Substitutions in a minibinder against a YwqK family antitoxin

The target was a YwqK family toxin-antitoxin system antitoxin from a Gemmatimonadota bacterium, possibly a single domain of it: MTRILSLIGVVLVVGCGGPEPRDMETLQDPEPRDMGTLRGVDGLYLNPEEGQPYSGPVFGENNGKRMTGYLRDGKWDGPFESYHENGQLRRRGTYKDGVEDGPVEEYYDNGQVYEKGTYKDGEPCGEWFEGRTVTYDPC

The starting design was a 73-residue minibinder: DRAERLIEKFAQLAEAREILRHRGATENKRAYLANIARILQREERHVRRRERNGGEPPYDSDIDDIDFDALFR

A model of the two together, with the target as the first chain:
């Protein structure tokens, strides 16, 4: 019996109950797709099997730096993170319909903030830190 | 240097815009061009910030990762 079949225990647990971790979101998330397996056409990321736009989490590596993100209908949509070569967070941002929209943070490889702010429809807005406070049009 | 690479990337963007203006561009290609422009404008802010304050960006520029060829596949 494999530990999947400790799902027998889980089945018994249907009424019995090891912990039921509602917060175990990783079981609900699909495994990220390697972006190197997608095809870029007309600015969309496509599934090469049938040419349909890909939707779901992705990961990749660019110039030795890892990244993760989310695609919807072949466009960036949702959280995006990238990392320095030493594994520390480099950039965290949010996309909507292929365009940066929402909070963004960018860091040096020692964890110090390079910049922080908000995008709206791809434009910086509101209060930013760029080594000092800079104010753009309101979001 | 970063400023020279930025100038080169703006020239590539202008060339791509001209080609697609002549041939016609889908909405997706126009959106991709607009996104390239935003990346380059962000890089321009970084270059200007460095010239004013010496604040060096924490990474090599993202502009080298732009895939202009995707517009034409």
């Amino acid at each position: 019996m494999t530990r999947i079949l400790s799902l027998i225990g889980v089945v018994l647990v249907v009424g019995c109950g090891g912990p039921e971790p509602r917060d175990m979101e990783t079981l609900q998330d699909p495994e990220p797709r390697d972006m190197g397996t997608l095809r870029g056409v007309d600015g969309l990321y496509l599934n090469p099997e049938e040419g349909q736009p890909y939707s779901g989490p992705v990961f990749g590596e660019n110039n030795g730096k890892r990244m993760t993100g989310y695609l919807r209908d072949g466009k960036w949509d949702g959280p995006f993170e990238s990392y320095h070569e030493n594994g520390q967070l480099r950039r965290r941002g949010t996309y909507k319909d292929g365009v940066e929209d929402g909070p963004v943070e960018e860091y040096y490889d020692n964890g110090q903030v390079y910049e922080k702010g908000t995008y709206k429809d791809g434009e910086p807005c509101g209060e930013w830190f760029e080594g000092r406070t800079v104010t753009y049009d309101p979001c | 240097d970063r400023a020279e690479r930025l100038i080169e990337k703006f020239a590539q963007l202008a060339e791509a815009r001209e080609i697609l203006r002549h041939r016609g561009a889908t909405e997706n290609k126009r959106a991709y061009l607009a996104n390239i422009a935003r990346i380059l404008q962000r890089e321009e802010r970084h270059v200007r910030r460095r010239e004013r304050n010496g604040g060096e960006p924490p990474y090599d520029s993202d502009i080298d990762d732009i895939d202009f060829d995707a517009l034409f596949r």

The site lay across the target's strands and connecting loops. Binder helix 2 ran from target D42 and G43, past V99 and G122, to Y114, Y119 and E130. The following binder loop met target R90, E106 and Y108, and the binder's tail reached target G40. All structures and binding effects here came from computation, and none was measured.

A70M, in helix 3, was predicted to bind far more tightly than the starting design. Alanine had only grazed target G40 and D42, whereas methionine lay against G40, G43, L44 and Y45. Glycines leave the backbone exposed, and a long, flexible, nonpolar side chain probably suited that surface. Binder H46 also gained a hydrogen bond to target E115. This mutant became the running best.

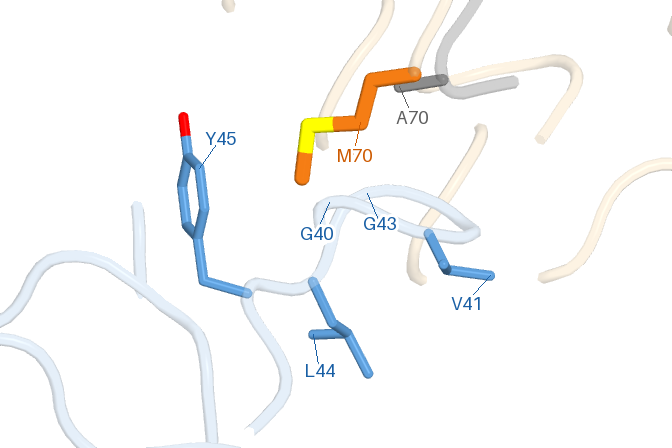
A70M, with the old side chain in gray, the new one in orange, and target G40, V41, G43, L44 and Y45 in blue. The close-ups each come from a single predicted structure, whose polar contacts are dashed; a bond that most other predictions lack is treated as absent in the text.

M70L scored far below the running best. Leucine kept the contact with target G40 but lost G43, L44 and Y45. It is as hydrophobic as methionine but shorter and branched, so reach and shape seemed to matter. Methionine stayed.

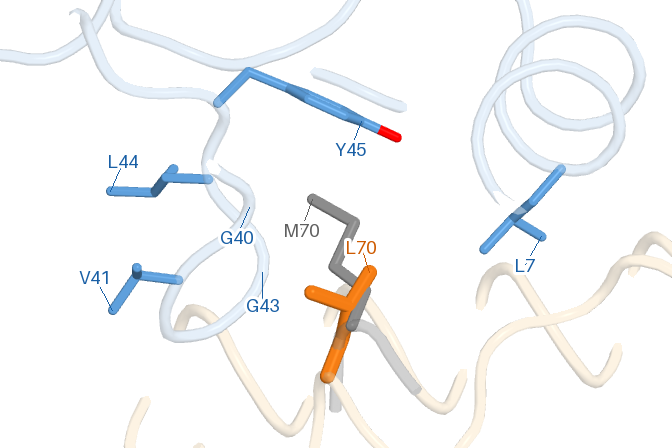
M70L beside target G40, G43, L44 and Y45.

With R49E, in helix 2, predicted affinity fell steeply. Arginine had rested on target Y114 and E130 and hydrogen-bonded to the backbone of both. Glutamate hardly reached them, cannot donate those bonds, and brought negative charge to an acidic area. The binder shifted, and its R45 and H46 lost their hydrogen bonds to target Y119 and E115.

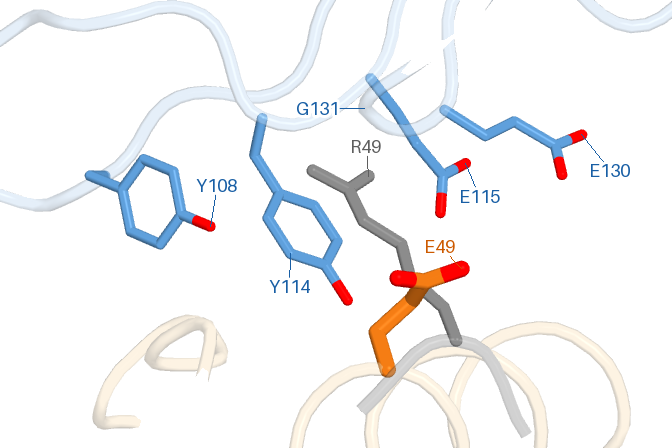
R49E near target Y114, E115 and E130.

D62G, in the loop after helix 2, was predicted to bind worse. Aspartate had formed a salt bridge with target R90, while glycine made no lasting contact. The pose moved, and the backbone of binder D60 also let go of R90. Lost charge pairing and a floppier loop may both have contributed.

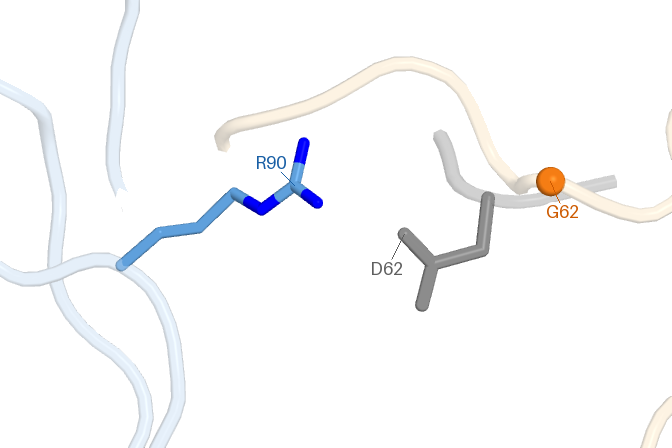
D62G and target R90.

D62E was expected to reduce affinity too. Glutamate preserved the salt bridge to target R90, and the one loss noted was binder H46 packing on target E115. The contacts did not explain the drop well, but negative charge alone was evidently not enough. Aspartate was retained.

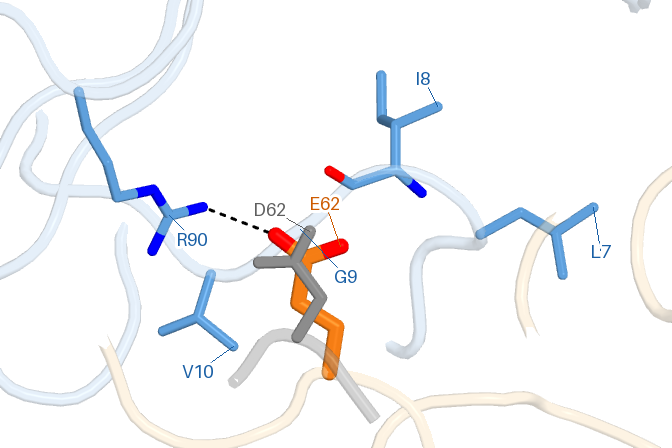
D62E with target R90 and residues L7 to V10.

R38V, in helix 2, scored far below the running best. Arginine had leaned on target G122, but the valine mutant could not be placed reliably on the target. Valine is short and branched next to the backbone, so it may have lacked the reach or weakened the helix.

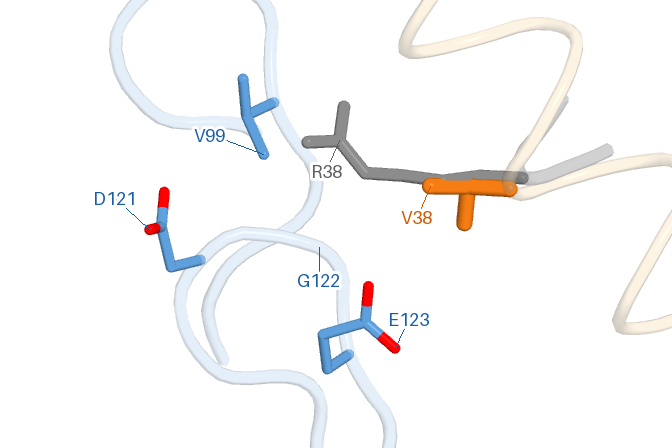
R38V laid onto the earlier design's pose, near target V99, D121, G122 and E123.

R49Y was predicted to bind much more weakly. Tyrosine sat against target Y108 and Y114 but reproduced neither of arginine's backbone hydrogen bonds. The binder moved, and its R45 lost a hydrogen bond to target Y119 and a salt bridge to E130. Aromatic packing apparently could not replace this polar network.

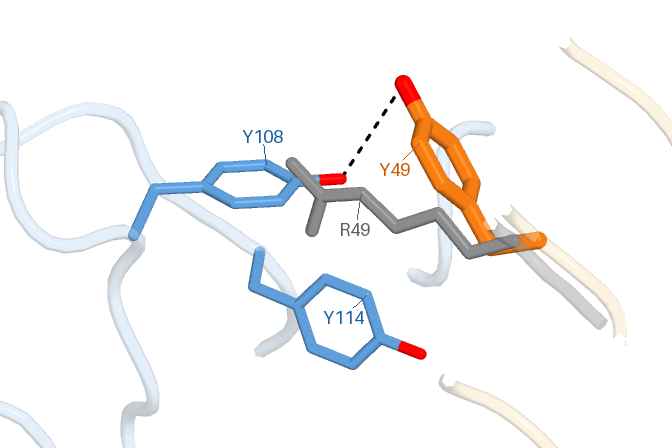
R49Y beside target Y108 and Y114, with the old binder laid onto the new pose.

Predicted affinity dropped sharply with K29Y, in helix 2. Lysine had lain against target D42. Tyrosine hydrogen-bonded to that residue's side chain and backbone and also touched G43, yet the pose shifted and binder H46 stopped packing on target E115. Removing a positive charge beside an aspartate, or displacing the helix, may have outweighed the richer local contacts.

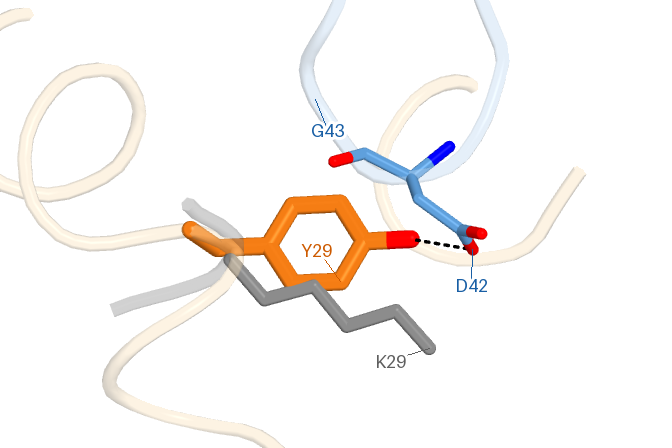
K29Y next to target D42 and G43.

N28W, also in helix 2, was expected to reduce affinity greatly. Asparagine had sat against target L44, and with tryptophan no dependable binding pose emerged. The large ring may not have fitted there, though without a pose this remained a guess.

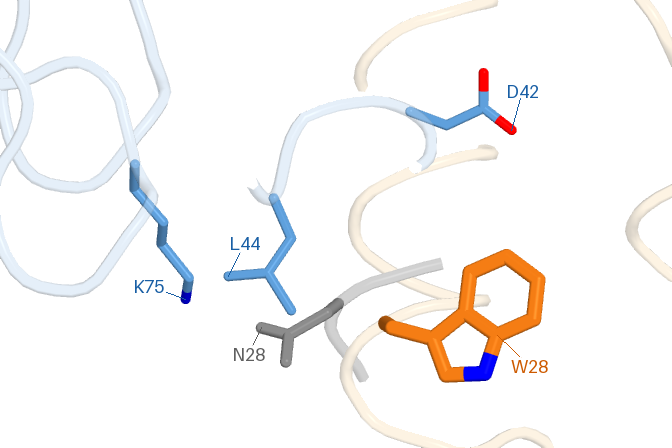
N28W near target D42, L44 and K75.

M70F was predicted to bind worse. Phenylalanine covered target G40, G43, L44 and Y45 just as methionine had, but binder Y32 lost its contact with G43. A rigid ring perhaps left less room for its neighbors than the flexible chain did.

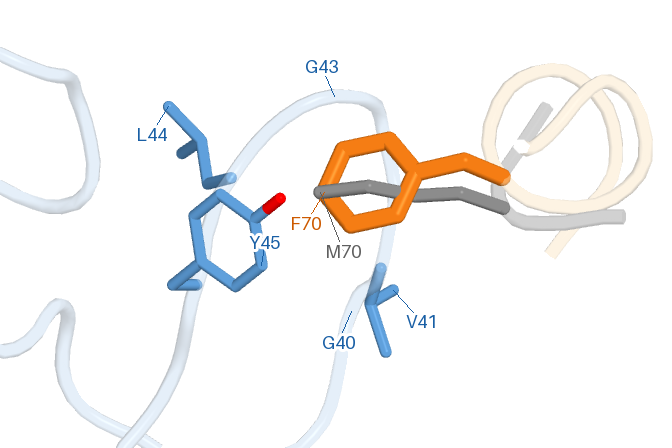
M70F against target G40, G43, L44 and Y45.

N28Q+M70Y scored far below the running best. Both original side chains had touched target L44, with M70 also covering G40, G43 and Y45, and the mutant had no trustworthy pose. Both replacements were larger and may have crowded this patch, but their effects could not be separated. The running best still carried only A70M.

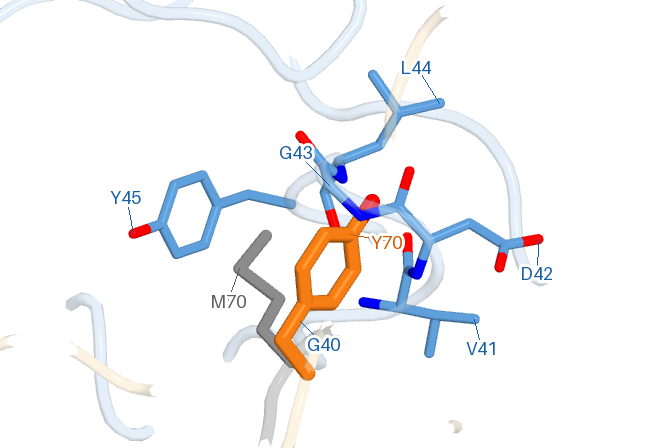
M70Y from the double mutant, laid onto the earlier design's pose near target G40 to Y45.

Y59I, in the loop after helix 2, was predicted to bind better. Tyrosine had contacted target R90, E106 and Y114 and hydrogen-bonded to E106, whereas isoleucine made no persistent contact. Nearby, the backbone of binder E56 gained a hydrogen bond to target Y108, P57 moved from Y108 to Y114, and P58 settled on Y108. Removing the ring may have let the loop seat better. This became the running best.

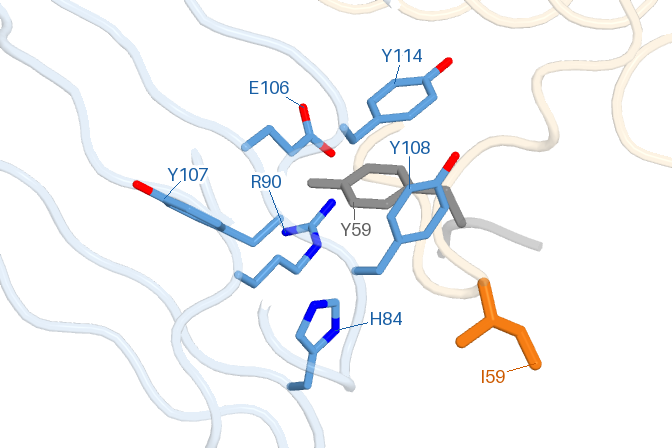
Y59I near target R90, E106, Y108 and Y114.

With F10A+N35H, predicted affinity rose. Position 10, in helix 1, had no stable target contact before or after. In helix 2, N35 had hydrogen-bonded to the backbone of target G98, and histidine instead packed on Y95, a plausible pairing of rings. Binder R45 regained the salt bridge to target E130 that it had lost with Y59I, and M70 added a backbone hydrogen bond with target G43. Neither substitution was tested alone, so neither could take the credit. Both joined the running best.

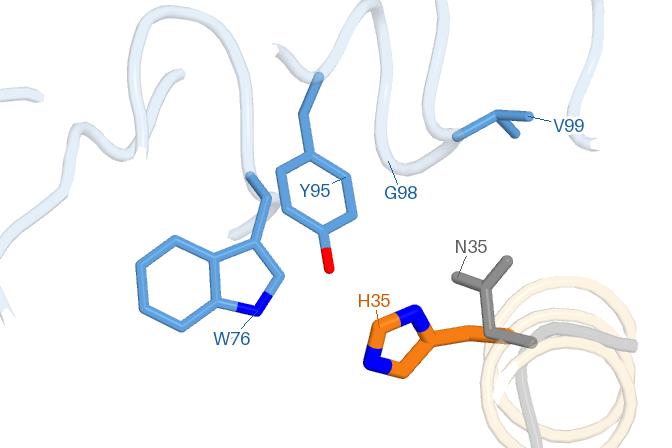
N35H from the double mutant, with target W76, Y95, G98 and V99.

R42A+R49F, both in helix 2, was predicted to bind far worse. Binder R42 had formed a salt bridge with target E100 while lying against the like-charged R91, and alanine engaged neither. Phenylalanine at 49 only brushed target Y108 and Y114, without arginine's backbone hydrogen bonds. The pose shifted, and binder R38 left target V99 and G122. Since the other replacements of R49 had been costly alone, this mutant said little about R42.

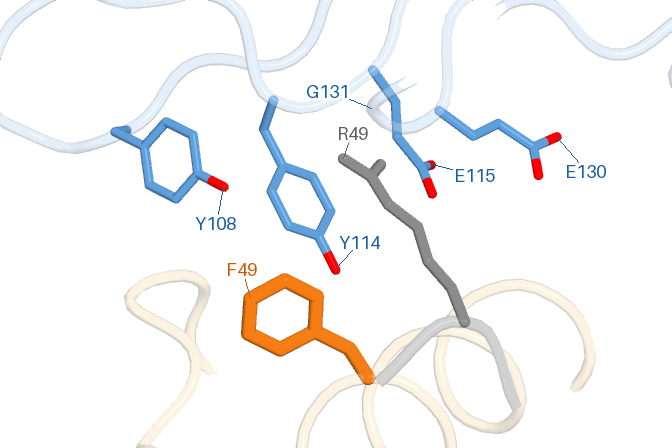
R49F from the double mutant, near target Y108, Y114 and E130.

M70W scored below the running best. Tryptophan covered the same patch as methionine and hydrogen-bonded to the backbone of target G40, but position 70 lost its backbone bonds with D42 and G43. Binder K29 lost its salt bridge to target D42, Y32 its packing on G43, and R73 its hydrogen bond to G40. As with phenylalanine, the ring seemed to disturb its neighbors.

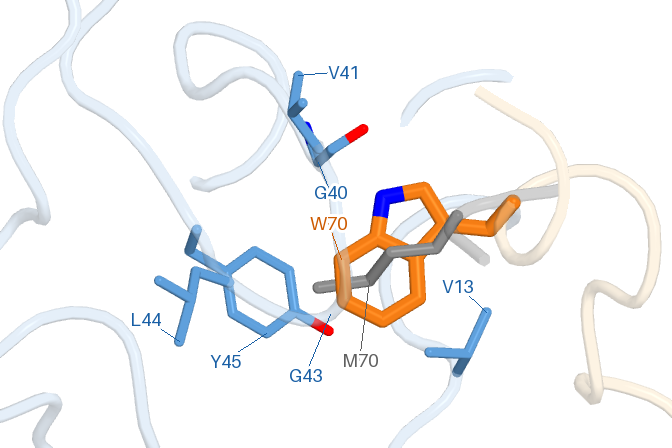
M70W against target G40, G43, L44 and Y45.

R49Y, now made on the updated running best, was again expected to reduce affinity by a wide margin. Tyrosine packed on target Y114 alone, giving up E130 and the backbone hydrogen bonds, and binder H46 lost its hold on target E115. The repeat supported a need for arginine's long reach and hydrogen-bond donors.

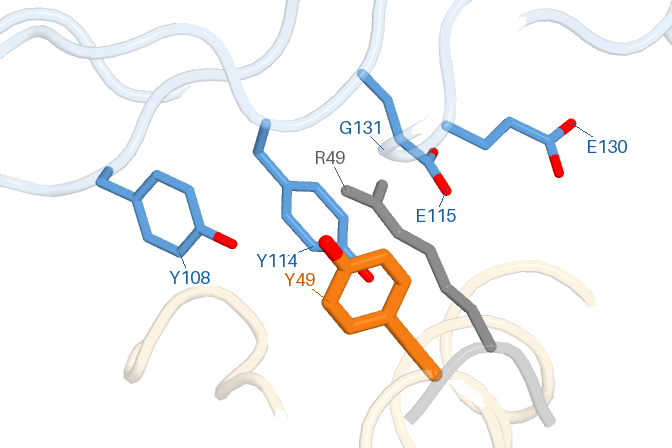
R49Y with target Y108, Y114, E115 and E130.

The best design overall carried F10A+N35H+Y59I+A70M. It had a confidently modelled interface and was predicted to bind far more tightly than the start. Its sequence was: DRAERLIEKAAQLAEAREILRHRGATENKRAYLAHIARILQREERHVRRRERNGGEPPIDSDIDDIDFDMLFR

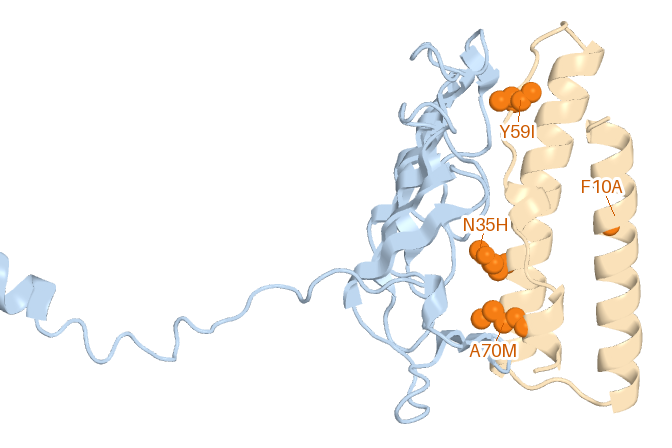
The final complex, with the target in pale blue, the binder in pale orange and the side chains that differ from the start as orange spheres.

Against this target, the predictions favored a flexible, nonpolar methionine at binder position 70, over target G40, G43, L44 and Y45. They also favored arginine at 49, bonded to the backbone of target Y114 and E130, with binder R45 and H46 engaging the acidic surface around target E115. Supporting binder positions were a compact asparagine at 28 against target L44, lysine at 29 beside target D42, arginine at 38 on target V99 and G122, and aspartate at 62 facing target R90. Isoleucine was preferred to tyrosine at 59, and histidine at 35 was supported only together with alanine at 10.

The predictions argued against alanine, leucine or aromatic rings at binder position 70, acidic or aromatic residues at 49, tryptophan at 28, tyrosine at 29, valine at 38, and glycine or glutamate at 62. Extra contacts at one position were a poor guide to predicted affinity when its neighbors lost theirs.